# A nanobody against a Cryomorphaceae cold shock domain-containing protein

Target, a cold shock domain-containing protein from Cryomorphaceae: MSADKELRKGKVKFYIDEKLFGFLNDLETDREIYIPVAGLIDEIRKNDIVSYREVDGTNGPEAIDVKITKL

Starting nanobody, numbered sequentially along the chain: QVQLQESGGGLVQAGGSLRLSCAASGSTSSINYMGWYRQAPGKEREQVAGIFITGRTSYADSVKGRFTISRDNDTVYLQMNSLKPEDTAVYYCAAARRRSSSSGEGKIYWGQGTQVTVSS

In silico complex, binder last:
């Protein structure tokens, strides 16, 4: 059984489509989390509120299961 | 892994149309995003259009209203209408395999590219 991290909420800081990445700030901790395109479920843009899970990536923590959501 | 096979590029007059196709094969069950990107000489690769497994789409401002992305299972299409010389580039298909915590790293797969040339 996989050990999935809890579902969290964040606010998209930016997402650069042509470079396939962005960052979010976690709504509770204010930590900045990297968003690779492989982590996206939805199209996102600056200021979107998203749900996500944090996982360890090759170059540090990254967001997966990123989906537009409401507060 | 995932292989991407592109087709449909070529030479076309300004104002014309082309339809690009990209078929994904291999371990495709976790693909959550497919998209088209392009790179002109001396420029960085940029997104043209993308489509998520949910059906949501995105477009670069420069192509909105002229290009349409669609997906049928593991094949993605880019209908390009009202082509301009500025659309000249190598067009690349991309597919993202979604990462879950149990499967390790997600991965982005790229096609070899197909040339689109729009003459004035």
């Amino acid at each position: 059984m996989s050990a999935d991290k809890e579902l969290r909420k964040g606010k998209v800081k930016f997402y650069i489509d042509e470079k396939l990445f962005g960052f979010l700030n976690d709504l509770e901790t204010d930590r900045e989390i990297y968003i690779p395109v492989a982590g996206l479920i939805d199209e996102i843009r600056k200021n979107d509120i998203v749900s996500y899970r944090e996982v360890d990536g090759t170059n540090g923590p990254e967001a997966i299961d990123v989906k537009i959501t409401k507060l | 892994q995932v292989q991407l096979q592109e087709s449909g590029g070529g030479l076309v007059q300004a104002g014309g149309s082309l339809r690009l196709s990209c078929a994904a094969s291999g371990s495709t069950s976790s693909i959550n995003y497919m998209g088209w990107y392009r790179q002109a000489p001396g420029k960085e690769r940029e997104q043209v259009a993308g489509i998520f497994i949910t059906g949501r789409t995105s477009y670069a401002d420069s192509v909105k209203g002229r290009f349409t992305i669609s997906r049928d299972n593991d094949t993605v299409y880019l209908q390009m209408n009202s082509l301009k010389p500025e659309d000249t580039a190598v067009y690349y298909c991309a597919a993202a395999r979604r990462r879950s915590s149990s499967s390790g790293e997600g991965k982005i797969y790229w096609g070899q590219g197909t040339q689109v040339t729009v003459s004035s």

Every structure and effect described here comes from computational prediction, and nothing has been measured in the lab.

## Contacts across the three CDRs

Y33F, in CDR1, leaves predicted affinity about the same. Either ring rests against the target's V37, which suggests that the hydroxyl adds little here. The binder's framework residue Y37 loses its contact with target L20 at no evident cost. The starting design remains the current lead.

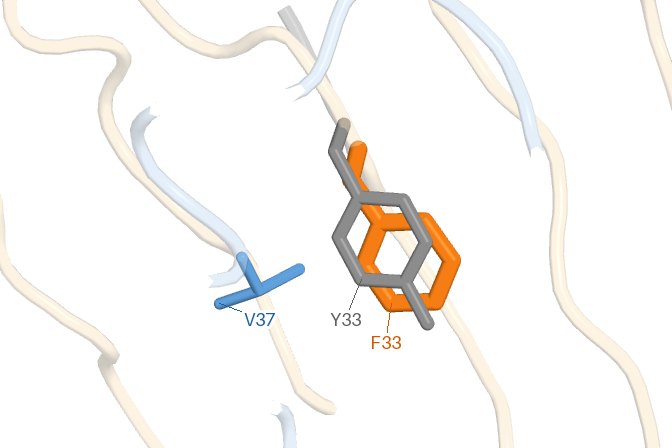
Y33F beside target V37, with the old side chain in gray, the new one in orange and target residues in blue. Throughout, dashed lines are the polar contacts of just the one model drawn; the discussion ignores those that don't recur across predictions.

N32F/R56H/R98F, one mutation in each CDR, is predicted to destabilize the complex. In the current lead, N32 hydrogen-bonds to the backbone of target L40, R56 lies against target D42, and R98 forms a salt bridge with target D65. Phenylalanine can replace neither the hydrogen bond nor the salt bridge, but the variant has no reliable pose and the loss cannot be assigned to one mutation.

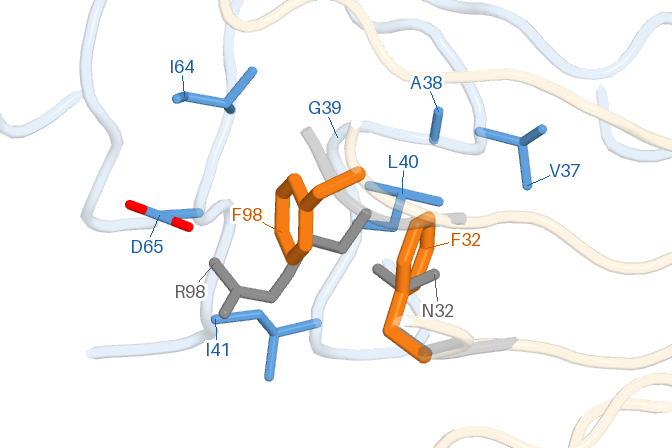
N32F and R98F, laid onto the earlier pose, near target V37 to I41, I64 and D65.

F52L, in CDR2, makes no appreciable difference to predicted affinity. F52 spreads across the target loop from L40 to E43, whereas leucine reaches only E43, and binder I108 also loses contact with target V37. The broad coverage by phenylalanine seems to contribute little at this stage. The mutation is not kept.

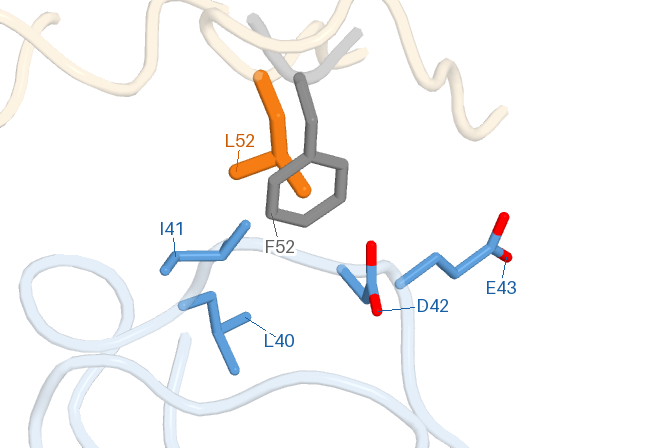
F52L against target L40, I41, D42 and E43.

With R99L/S101L in CDR3, predicted affinity is lower. R99 lies along target V55 and I64, hydrogen-bonds to the backbone of D56 and pairs with E62, while binder S101 only grazes I64. The variant cannot be placed with confidence. Losing the arginine's polar contacts is the likelier cause, though the two mutations are not separated.

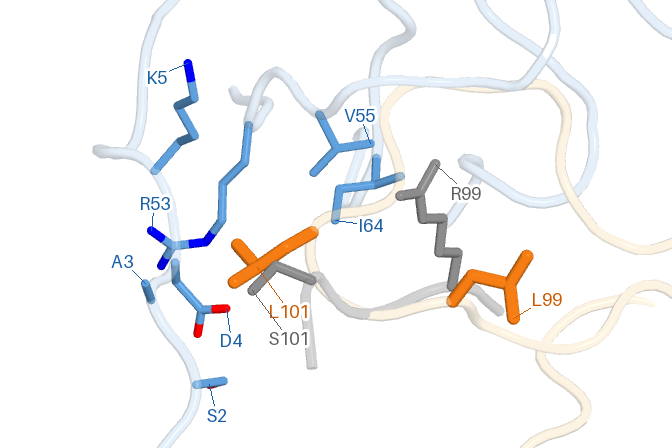
R99L and S101L, laid onto the earlier pose, near target residues including D4, V55 and I64.

F52Y is predicted to stabilize the complex. The ring keeps its contact with target E43, gives up L40, I41 and D42, and gains a hydrogen bond to D17. Binder Y37 loses contact with target L20. A hydroxyl that can donate to a carboxylate plausibly suits this acidic surface better than a bare ring. This variant becomes the current lead.

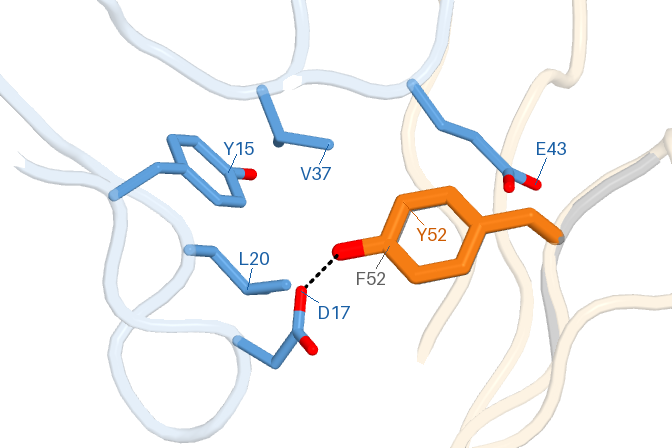
F52Y, with the old binder laid onto the new pose, among target Y15, D17, L20, V37 and E43.

## CDR3 at the target strands, CDR2 at the acidic loop

R99K lowers predicted affinity even though it preserves the charge. Lysine keeps the salt bridge to target E62, the contact with I64 and a backbone hydrogen bond to A38. It loses the packing on A38 and V55 and the hydrogen bond to the D56 backbone, and binder S102 loses its bond to target D4. The site appears to need arginine's broad guanidinium group, which can serve several partners at once.

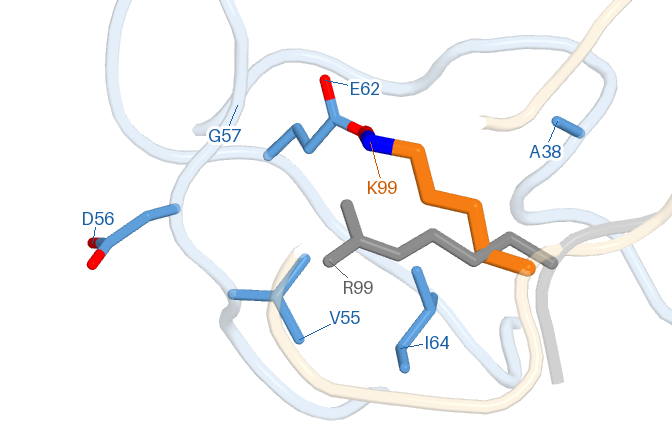
R99K near target A38, V55, D56, G57, E62 and I64.

The double mutation R56Y/S102Y is predicted to destabilize the complex. In the current lead, R56 forms a salt bridge with target D17 and lies against E43, close to the like-charged R45. S102 hydrogen-bonds to target D4 and touches V55. Two bulky rings might disrupt these polar contacts, but no dependable pose emerges to show which matters.

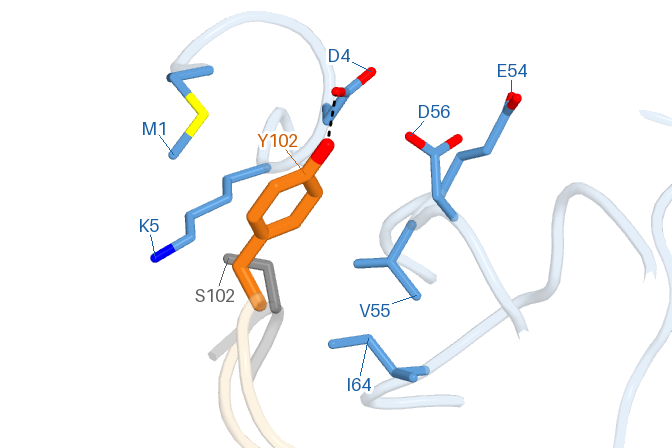
S102Y near target residues including D4, V55, D56 and I64.

For T54K/R56S/S100V, predicted affinity is higher. T54 hydrogen-bonds to target E43, whereas K54 lies against I41, forms a salt bridge with D42 and bonds to E43 through its backbone. S56 keeps contact with E43 and gives up the D17 salt bridge, but also removes a positive charge next to target R45. V100, like the serine before it, hardly meets the target, and binder Y52 gains a hydrogen bond to target Y15.

Better charge placement along CDR2 is a reasonable inference, although no single mutation can be credited. All three pass into the current lead.

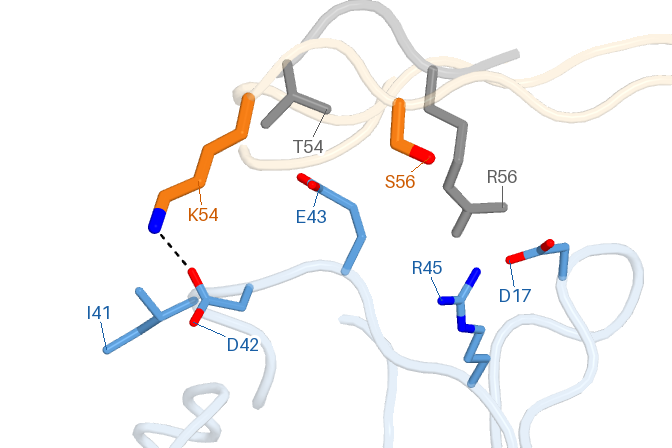
T54K and R56S near target D17, I41, D42, E43 and R45.

## CDR3 around the target helix

A96I/R98L gives much lower predicted affinity. In the current lead, A96 sits against target V37 in the short helix, while R98 lies along L40 and I41 and pairs with D65. Isoleucine may crowd the helix, and leucine cannot form the salt bridge. Both explanations are tentative because the variant's placement is uncertain.

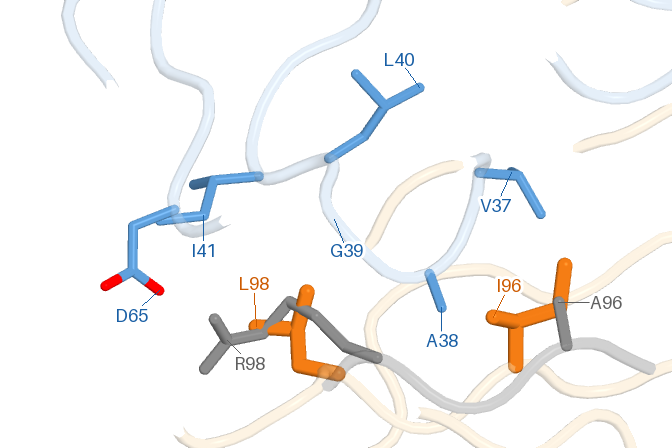
A96I and R98L near target V37 to I41 and D65.

R98Y alone is predicted to destabilize the complex severely, again without a trustworthy pose. This isolates position 98. Arginine offers a flexible aliphatic stem to target L40 and I41 and a charged tip to D65, a combination that a rigid, neutral ring probably cannot reproduce.

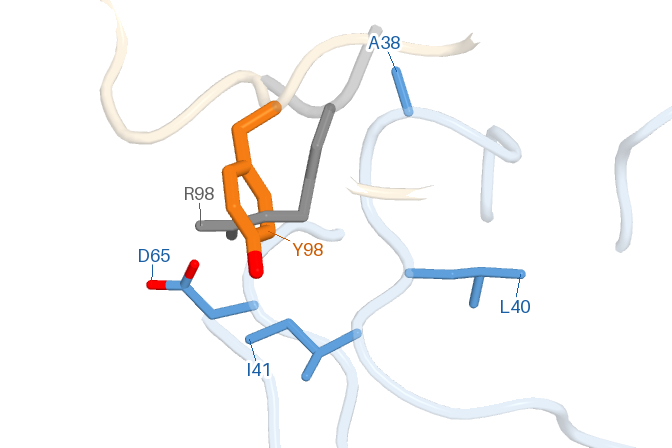
R98Y near target A38, L40, I41 and D65.

Predicted affinity holds roughly steady with S56R/R98K. The restored R56 regains its salt bridge with target D17 and adds hydrogen bonds to E43 and the I44 backbone, but again sits near R45. Binder Y52 gains packing on D17. K98 retains only the contact with I41, losing L40 and the D65 salt bridge. Gains at one position may offset losses at the other, so lysine is not shown to be equivalent to arginine. The current lead stays.

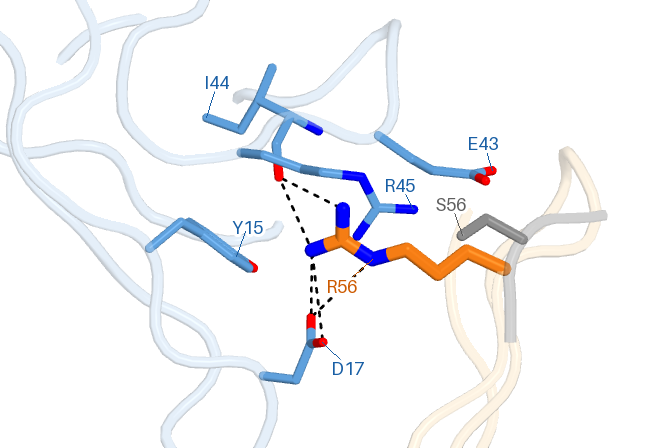
S56R near target Y15, D17, E43, I44 and R45.

## The CDR3 tip and its flanks

V100I/S102P/S103G reduces predicted affinity. Position 100 still only brushes target I64, P102 keeps the serine's contact with V55 and adds one with D4, and position 103 has no lasting contact in either form. These contacts do not explain the loss. Proline and glycine may instead alter the loop's preferred shape.

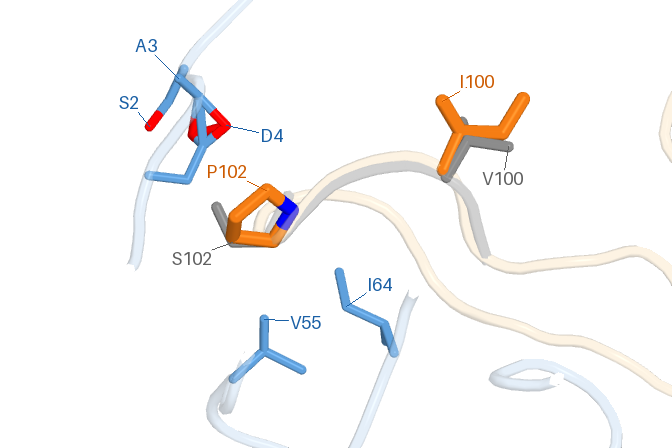
V100I and S102P near target S2, A3, D4, V55 and I64.

R99K/I108W causes a large drop in predicted affinity and leaves the pose unresolved. It removes the arginine that spans target A38, V55, D56, E62 and I64, and puts a large ring where I108 lightly touches target L20 and V37. R99K alone was already unfavorable in an earlier lead. Tryptophan may add crowding, but it is not tested separately.

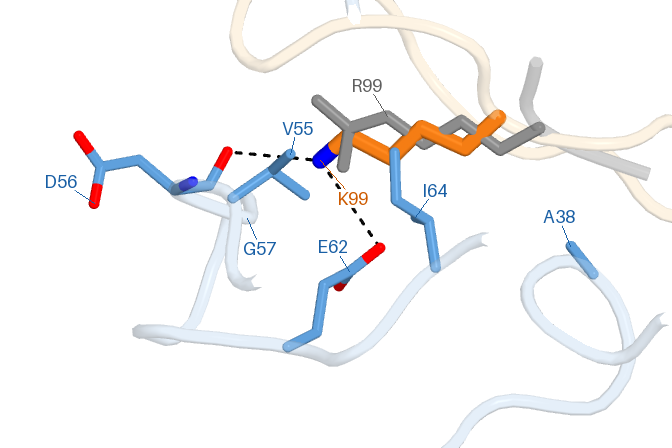
R99K near target A38, V55, D56, G57, E62 and I64.

## CDR2 along target residues 40 to 45

The reversion Y52F is predicted to destabilize the complex. Hydrogen bonds to target Y15 and D17 disappear, and the ring settles against L40 and E43. Elsewhere, binder Q47 and I108 gain contacts with target D17 and L20, while binder S58 and R99 lose theirs with D17 and A38. The result agrees with F52Y and points to a useful role for the hydroxyl in this setting.

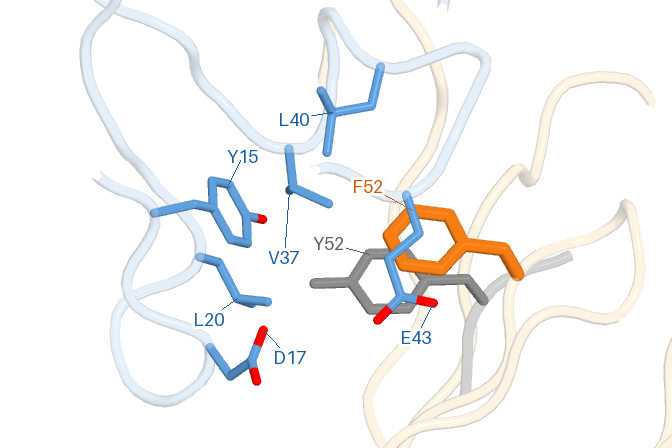
Y52F among target Y15, D17, L20, V37, L40 and E43.

K54S/S58R raises predicted affinity. S54 trades lysine's salt bridge with target D42 for hydrogen bonds to D42 and the I41 backbone, including a backbone-to-backbone bond. Where S58 merely touches target D17, R58 forms salt bridges with both D17 and E43, despite lying near R45.

The surroundings change too. Binder N32 gains packing and a hydrogen bond at target A38, and binder Y37 bonds to the D17 backbone. Q47 loses packing on target E18, and Y52 loses its bonds to Y15 and D17, so those are evidently not required in every arrangement. The small serine may let CDR2 sit closer while arginine bridges the acids. The pair is carried forward together as the current lead.

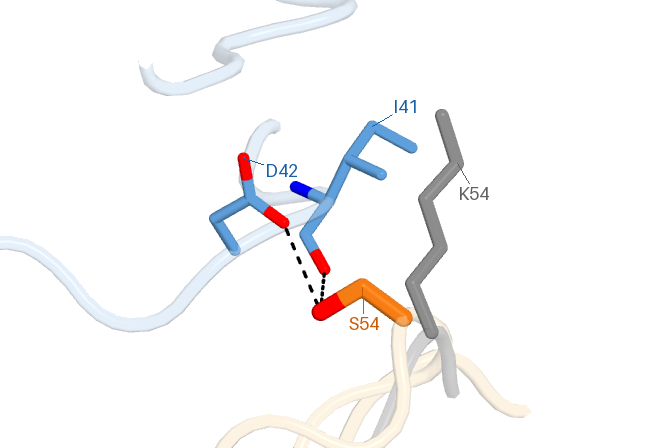
K54S, with the old binder laid onto the new pose, beside target I41 and D42.

With Y52R, predicted affinity falls sharply. Tyrosine now covers target L40, D42 and E43, whereas arginine touches only E43 and forms no salt bridge. Binder N32 loses its hold on target A38, and binder Y37 its bond to the D17 backbone. New contacts from binder Q47, A96 and R99 do not compensate. Nearby acids are apparently not enough to make a positive charge useful here.

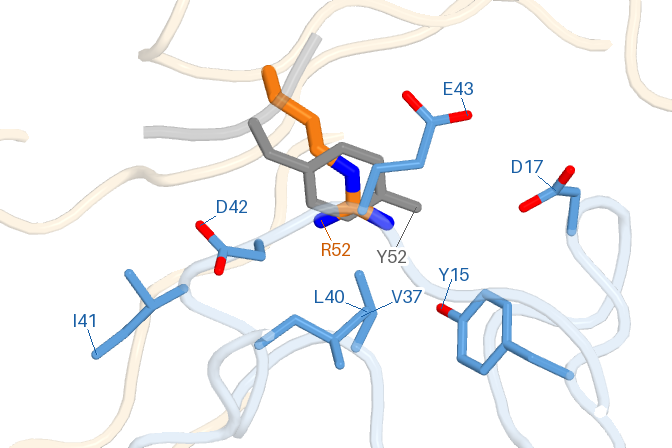
Y52R near target Y15, D17, V37 and L40 to E43.

N32V/T57Y/R58N is predicted to destabilize the complex. N32 hydrogen-bonds to the backbone of target V37, A38 and L40, while valine offers only nonpolar contact with A38 and I41. N58 hydrogen-bonds to target D17 and touches E43 but loses both salt bridges. Position 57 stays at the margin of E43, and binder Q47 exchanges its backbone bond to target E18 for packing. The polar losses at 32 and 58 are both plausible causes.

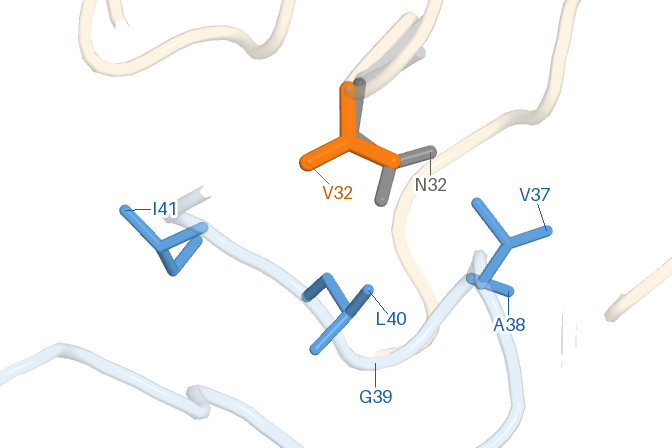
N32V beside target V37, A38, G39, L40 and I41.

S54I makes predicted affinity much lower. Isoleucine keeps only a contact with target D42 and loses all of serine's hydrogen bonds to I41 and D42. The links from binder N32 to target A38 and from binder Y37 to target D17 also go, while R99 and S102 pick up contact with target V55. A branched, nonpolar side chain probably keeps CDR2 from seating against this loop. The current lead is unchanged.

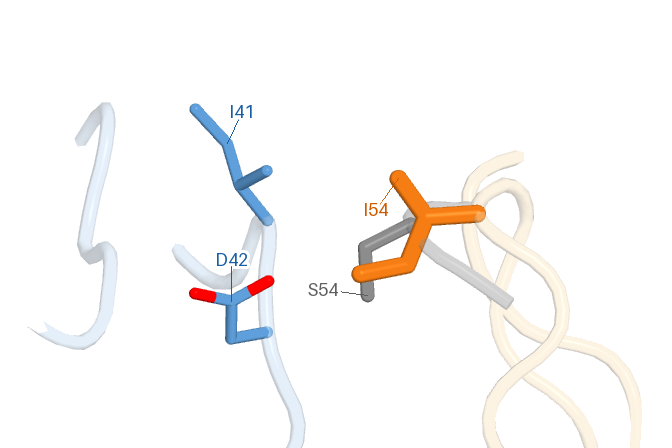
S54I beside target I41 and D42.

## What this target wants from a binder

The best design carries F52Y/T54S/R56S/S58R/S100V. Its predicted affinity is far higher than that of the starting nanobody, and its interface is modelled with confidence.

Final sequence: QVQLQESGGGLVQAGGSLRLSCAASGSTSSINYMGWYRQAPGKEREQVAGIYISGSTRYADSVKGRFTISRDNDTVYLQMNSLKPEDTAVYYCAAARRRVSSSGEGKIYWGQGTQVTVSS

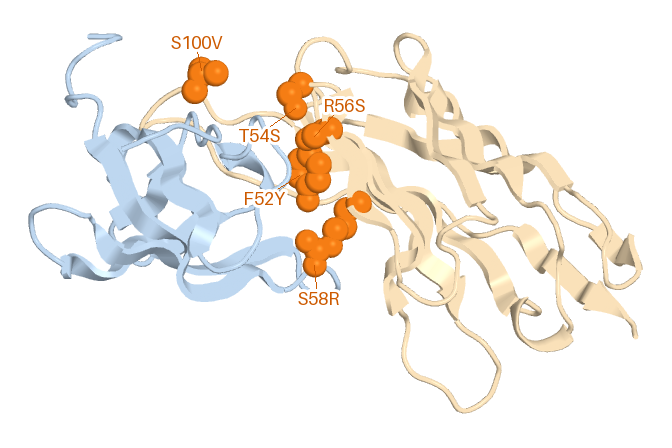
The final complex, with the target in pale blue, the binder in pale orange and the side chains that differ from the start as orange spheres.

In CDR3, the predictions favor arginine at both 98 and 99. R98 lies along target I41 and pairs with D65, while R99 links A38, D56, E62 and I64. Even lysine falls short at 99, and it appears at 98 without a net loss only alongside S56R.

In CDR2, they favor tyrosine at 52 against target L40, D42 and E43, and a polar residue at 54. The best arrangement has S54 bonding to target I41 and D42, together with R58 bridging D17 and E43. Serine suffices at 56.

The support for other positions comes mainly from modelled contacts. Binder N32 supplies hydrogen bonds to the backbone around the target helix, and Y33 and I108 cover target L20 and V37, with phenylalanine tolerated at 33 in the starting design. Framework residues Y37 and Q47 meet target D17, E18 and L20.

The predictions argue against replacing the polar anchors with hydrophobic or aromatic side chains, most clearly isoleucine at 54 and tyrosine at 98, and against arginine at 52. Combinations that add bulk at 96 or 108, or put proline and glycine in the CDR3 tip, also fare poorly, although their individual effects remain unknown.